Designing a minibinder against a DUF4255 domain-containing protein

The target is a DUF4255 domain-containing protein from Alphaproteobacteria, possibly a single domain of it.

Target sequence: MASLGAVHSMGESIIGHLRDAHQLQRQVEEGVPPEARILPDCAFRQLAGSDLAAEFTPNGNEVTLYLYRIGMDKLLRTAPDPRTPNISASRPLSLELHYLLTSWSTSAADEHTLMSWAMRELHMRPIFDRSRLLPPELWQMEETVQVTPSELKHEDMMRVWDALAPAYRLSVSYIARAVRVETVLQPAAGPVAATRFQIEELRSLASGAADDA

Starting binder: HDYIRETWRIAAGIKDPRMRALTLQMAAYLQQARRQVNKGFRSQSDVQYSLSLVREAIQIFARLVREYGLSPRDAEKMRQAVFDVLDEIADAQ

Predicted complex (target, then binder):
Amino acid sequence: MASLGAVHSMGESIIGHLRDAHQLQRQVEEGVPPEARILPDCAFRQLAGSDLAAEFTPNGNEVTLYLYRIGMDKLLRTAPDPRTPNISASRPLSLELHYLLTSWSTSAADEHTLMSWAMRELHMRPIFDRSRLLPPELWQMEETVQVTPSELKHEDMMRVWDALAPAYRLSVSYIARAVRVETVLQPAAGPVAATRFQIEELRSLASGAADDA
Amino acid sequence: HDYIRETWRIAAGIKDPRMRALTLQMAAYLQQARRQVNKGFRSQSDVQYSLSLVREAIQIFARLVREYGLSPRDAEKMRQAVFDVLDEIADAQ
């Protein structure tokens, strides 16, 4: 069962997305003087607990993802017993993966810019389907994972950091939830028609903005 | 002709650092959307990401016009960059 690697794979997929988006934006910025660039250099890494069992001092800027809690969705179901139709009654166990996204820098401007940028990236594309899950063969074709910020109270975040060796750093809590495809979801207008409507809306907005010049 | 590159070149000529940074960000979002098109859409999620990037670029563009006095000549080039990417997304559908 590919799910043995899925927990690690989820974190690698989040980090991979951020790394790819960062690399593309940095490539666009290569043609301007360094003082005009807005996105700092940065490395991206998923951390193990052992990385945070001692002082963590990355070389340069780094954005890290640390899995600090695995939760179980108790509302999803009891284990099916056996051979009752091997259909939806045998749903996989649903996990909730709790991460700290942390930026590490000696520059406050870089630290804040990288965090804001990463949060925007995850907001723009919160759904990880098989085309974004690494490696894709660990995942069923219909599996999706939704990655959203979680409301971790600052006191609770500090308690997570209290268990770690490094001092607190600016962090945002994220939760990854598997989205199962056991119900039939029908888009109201169909994906292609909705997309064309969105494209025409965006053309109109861009024309309106240009007309104001 | 590549209006994203033209947008990037416009950014390089801007003296006001805030205006330059916003223009660069707009070009970056458009380039990221184009890269998604060039990779090929494998799901609706890829399409929606590309559209979100273009939406962010348009919001920056509107700010540049309204708050920074982007010239009509530069605004037309940058509008064309947006339209080119939207055309590419539509064609990839």

All structures and binding outcomes here are computed predictions, not experimental measurements.

1. S52N/K77L gives a large predicted gain and becomes the working design. In the binder's third helix, Ser52 rests against target Met124; the longer Asn52 keeps that contact and adds a hydrogen bond to the methionine's backbone. Binder position 77 has no lasting contact before or after. The new bond is a plausible cause, but the mutations arrive together, and the pose shifts, trading other contacts.

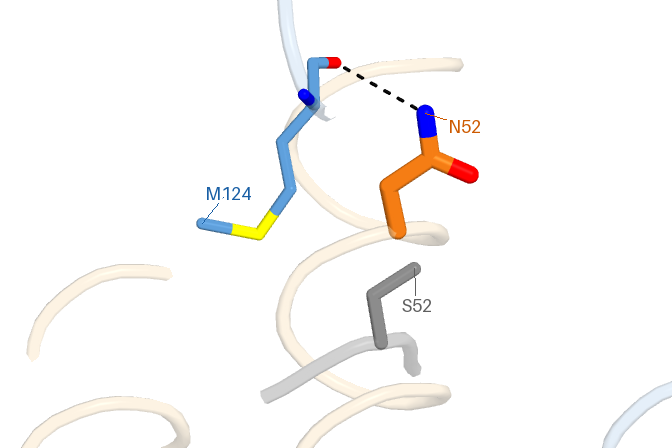
S52N beside target Met124, with the old side chain gray, the new one orange and the target blue. Here and below, any dashes link polar atoms that lie close in one sampled model; the discussion ignores those that don't recur across predictions.

2. A21N/R55K is predicted to be very harmful. Binder Ala21 only grazes target Ile38, while Arg55 hydrogen-bonds to target Thr195. Lysine may not reproduce arginine's reach and bonding geometry, but the variant cannot be placed reliably, so either mutation could be responsible.

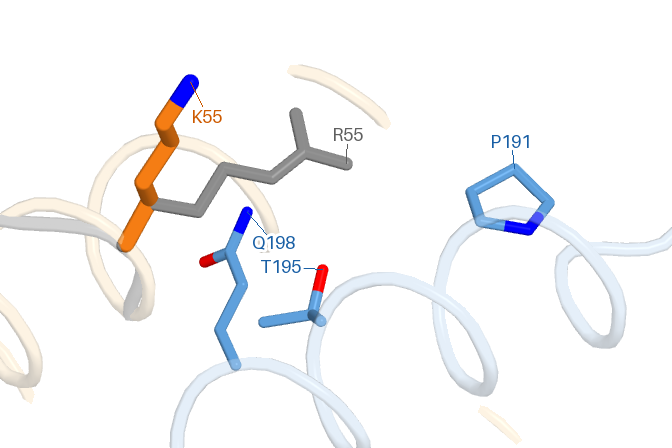
R55K laid onto the earlier pose, near target Pro191, Thr195 and Gln198.

3. With Q32M/E56Q, predicted affinity is higher, and both mutations are kept. Binder Gln32 touches target Leu24; Met32 also reaches target Gln25, suggesting that a flexible, nonpolar chain suits this helical surface. Binder Gln56 gives up glutamate's salt bridge to target Arg120 but lies against both Arg120 and Met124. The pose moves again, and neither mutation can claim the gain alone.

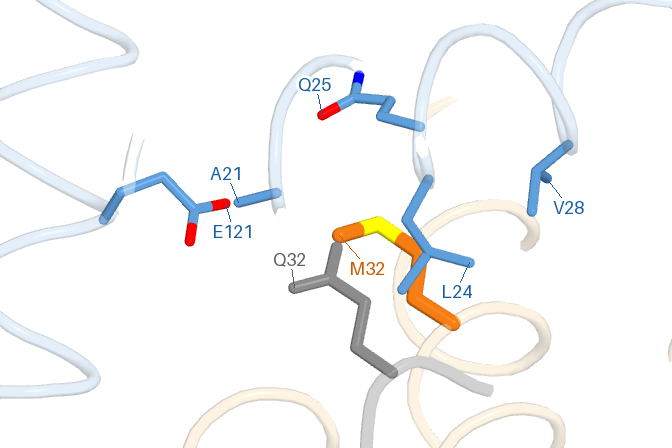
Q32M among target Ala21, Leu24, Gln25, Val28 and Glu121.

4. Q48L/L86E brings a large predicted loss. In the working design, Gln48 hydrogen-bonds to target Gln198, and Leu86, in the fourth helix, nestles against target Ile199, Leu202 and Arg203. The variant has no dependable pose. Removing a hydrogen-bonding group and pushing a charge into a largely greasy patch could both contribute.

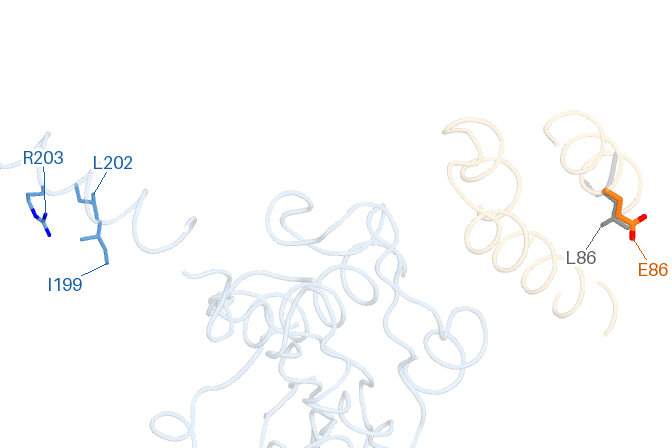
L86E with target Ile199, Leu202 and Arg203.

5. Q36E/R79M is predicted to be harmless but no help, and is not kept. Binder Glu36 forms a salt bridge with target Arg132, which glutamine only brushes. Binder Met79 covers target Ala206 and Ala210 as arginine does, so that contact probably relies on the chain's nonpolar length.

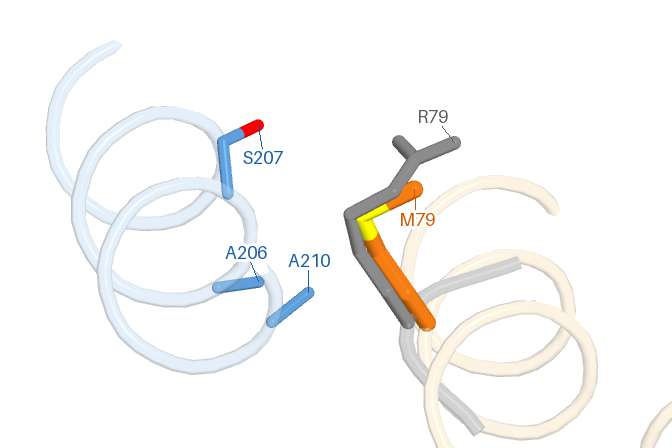
R79M beside target Ala206, Ser207 and Ala210.

6. H1P/A90E leaves predicted affinity about level, and the working design stands. The binder's first residue makes no steady contact either way. Its Glu90 leans on target Ile199 and pairs with Arg203, but also approaches target Glu200, so repulsion may offset the attraction.

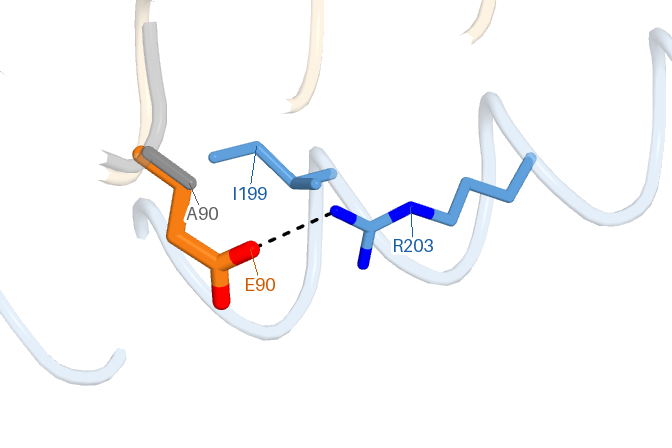
A90E next to target Ile199 and Arg203.

7. L86M/D87E is much less likely to bind, by the model. Binder Leu86 fits against target Ile199, Leu202 and Arg203, and neighbouring Asp87 forms a salt bridge with that arginine. Both mutations preserve the general chemistry, yet no reliable complex emerges, which suggests that shape and length matter at one or both positions.

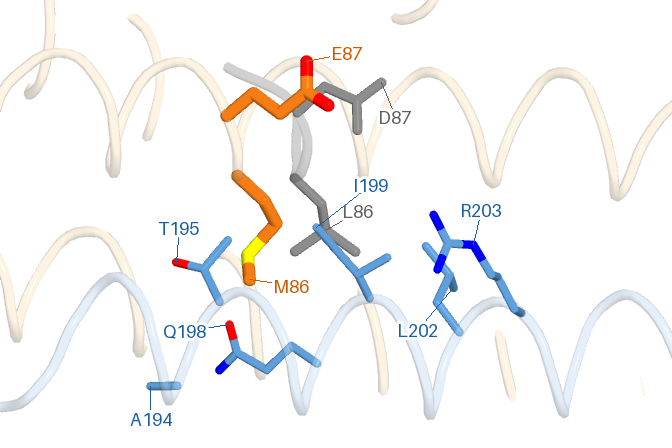
L86M/D87E with target residues including Ile199, Leu202 and Arg203.

8. For L24A/Y49Q, predicted affinity is far lower. Binder Tyr49, in the third helix, lies against target His17, Met124 and Arg125 and hydrogen-bonds to Glu121; binder Leu24 touches target Val32 and Ala36. Neither replacement holds a contact, and the pose changes. Losing the tyrosine's broad ring and hydroxyl is the likelier cause, though it is not tested alone.

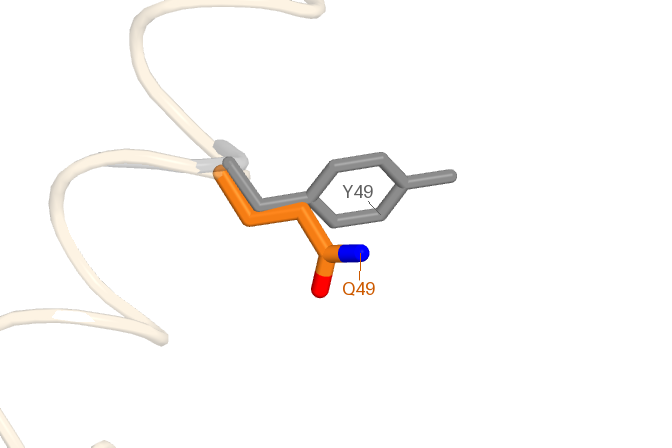
Y49Q, with the earlier binder laid onto the variant's pose.

9. A large predicted loss follows W8Y/A62V. Trp8, in the binder's first helix, covers target Val28 and Val32, while binder Ala62 just reaches target Ala209. A smaller ring may cover the valines less well, and branched valine may suit the binder's helix poorly, but without a trustworthy pose these remain guesses.

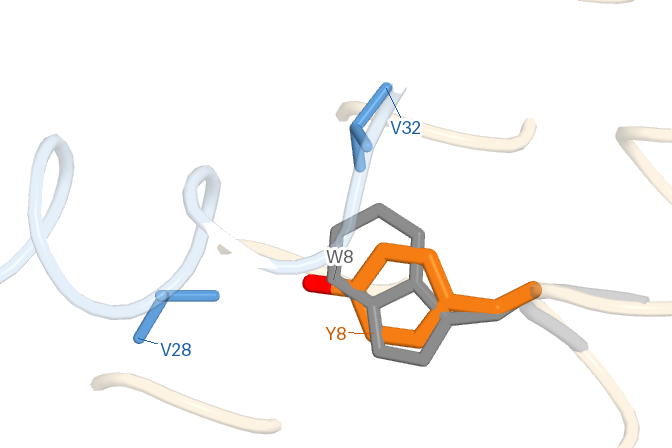
W8Y laid onto the earlier pose, beside target Val28 and Val32.

10. S45D/L86A is predicted to be strongly harmful. Binder Ser45 hydrogen-bonds to target Arg125 and the backbone of Ile127; aspartate would put a negative charge near target Asp129. Alanine at binder position 86 removes most of the side chain that meets target Ile199 and Leu202. Either could explain why the variant finds no convincing placement.

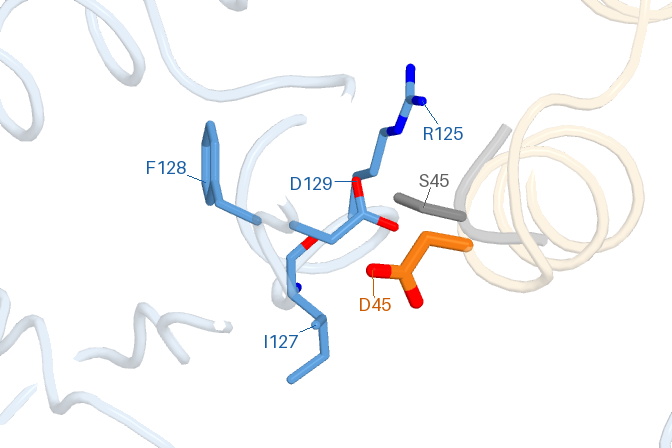
S45D near target Arg125, Ile127, Phe128 and Asp129.

11. L24N/S45G is predicted to be helpful and joins the working design. Binder Asn24 only skims target Val32 and Ala36, where leucine makes fuller contact, and Gly45 loses the serine's hydrogen bonds. Elsewhere, binder Met32 gains contact with target Val28. The contacts at the mutated positions do not explain the gain, but they show that neither original side chain is indispensable in the model.

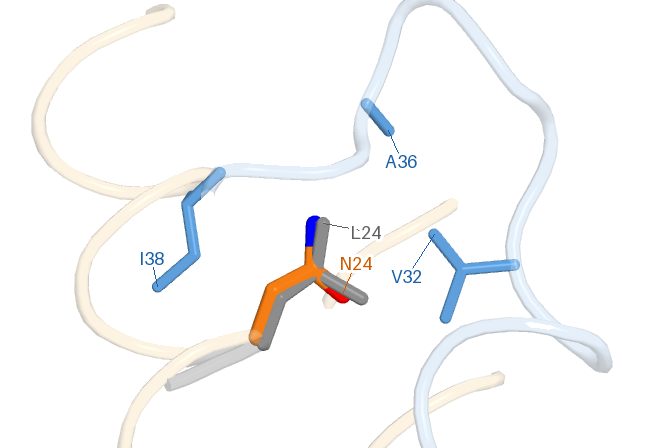
L24N beside target Val32, Ala36 and Ile38.

12. Q25L/A75L lowers predicted affinity. Binder position 25 touches target Ile38 with either side chain, and binder position 75 stays at the fringe, near target Ala210. The cost may be indirect: binder Tyr29, Val65 and Arg79 lose contact with target Met124, Asp212 and Ala206, respectively.

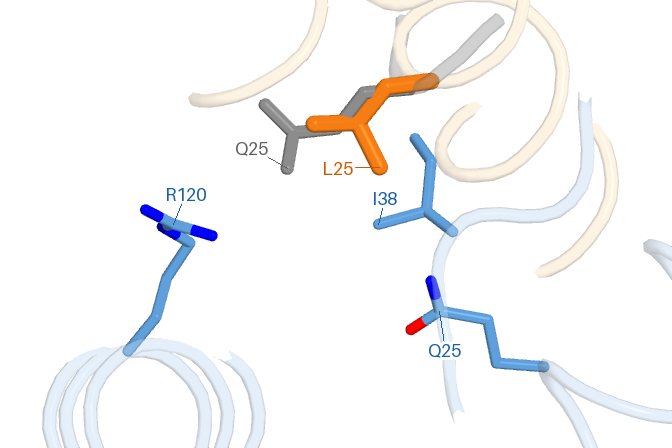
Q25L with target Gln25, Ile38 and Arg120.

13. M32L/F61L is less likely to bind, by the model. Binder Leu32 meets the same target residues as methionine: Leu24, Gln25 and Val28. Binder Phe61 spans target Ala209 and Ala210, whereas Leu61 reaches only Ala209. A broad ring may cover these small side chains better, although the mutation at 32 may also contribute.

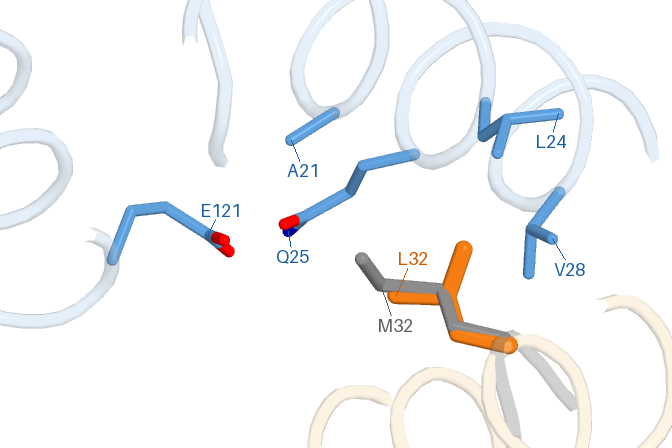
M32L among target Ala21, Leu24, Gln25, Val28 and Glu121.

14. I58D/L86I produces a large predicted loss. Binder Ile58 sits against target Leu202, Leu205 and Ala206, sharing Leu202 with binder Leu86. Neither new residue keeps a steady contact. Aspartate is probably costly to bury on this nonpolar stretch, and isoleucine, branching closer to the backbone, may not fit where leucine does.

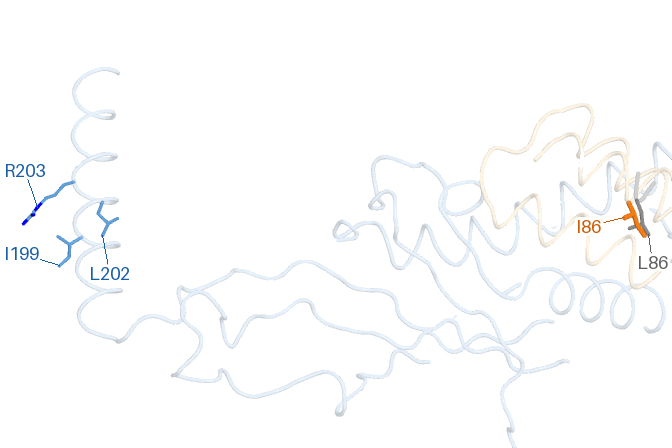
L86I with target Ile199, Leu202 and Arg203.

15. M32Q/N52S, which restores two starting residues, makes predicted affinity far lower. The binder shifts: position 32 leaves target Leu24, Gln25 and Val28, and position 52 leaves target Met124, backbone hydrogen bond included. This supports keeping Met32 and Asn52 without separating their contributions.

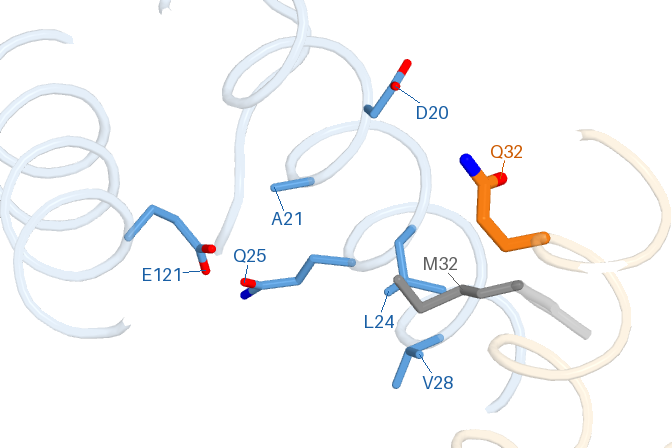
M32Q with target residues including Leu24, Gln25 and Val28.

16. S71Q/R79K is predicted to be roughly neutral and is not adopted. Binder position 71, in a loop, loses only a glancing contact with target Ala213. Binder Lys79 lies across target Ala206 and Ala210, as arginine and methionine do, again suggesting that several long side chains serve here.

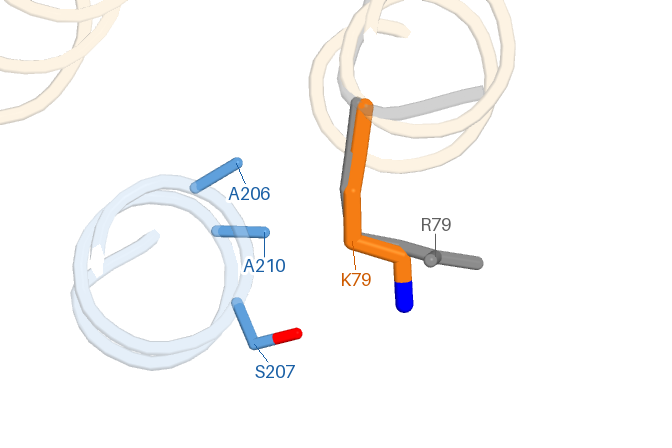
R79K beside target Ala206, Ser207 and Ala210.

The best design overall is variant 11, which carries L24N/Q32M/S45G/S52N/E56Q/K77L. It has a confidently modelled interface and represents a large predicted gain over the start.

Final binder: HDYIRETWRIAAGIKDPRMRALTNQMAAYLQMARRQVNKGFRSQGDVQYSLNLVRQAIQIFARLVREYGLSPRDAELMRQAVFDVLDEIADAQ

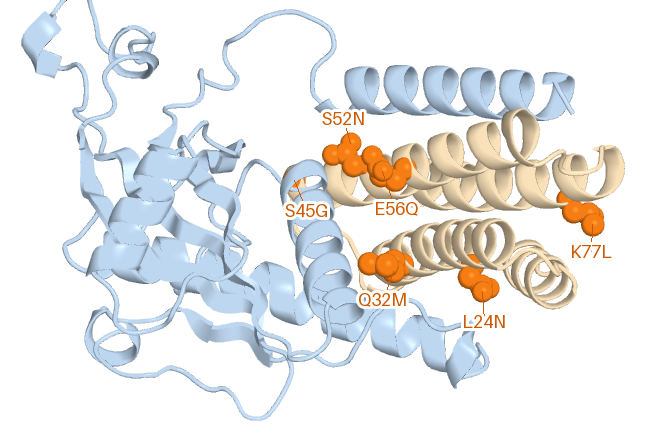
The final complex, with the target pale blue, the binder pale orange and side chains that differ from the start as orange spheres.

What does this target want from a binder? The predictions favor nonpolar side chains along the target helix from Ile199 to Ala210, supplied by binder Ile58, Phe61 and Leu86, with Asp87 pairing with target Arg203 and a long side chain at binder position 79. Around target Met124, they favor binder Tyr49, for its ring and hydroxyl, and Asn52, whose amide reaches the target backbone. Near target Val28, they favor the binder's large Trp8 and flexible Met32. Binder Arg55, which pairs with target Glu201 in the final model, also appears worth keeping.

The predictions argue against placing charges at binder positions 58 and 86 or shrinking the contacting aromatic rings. Every variant that replaces Leu86 shows a large predicted loss, even when the substitute is similar, while variants adding salt bridges at 36 or 90 bring no clear gain. Because all mutations come in pairs, these preferences for individual positions remain inferences.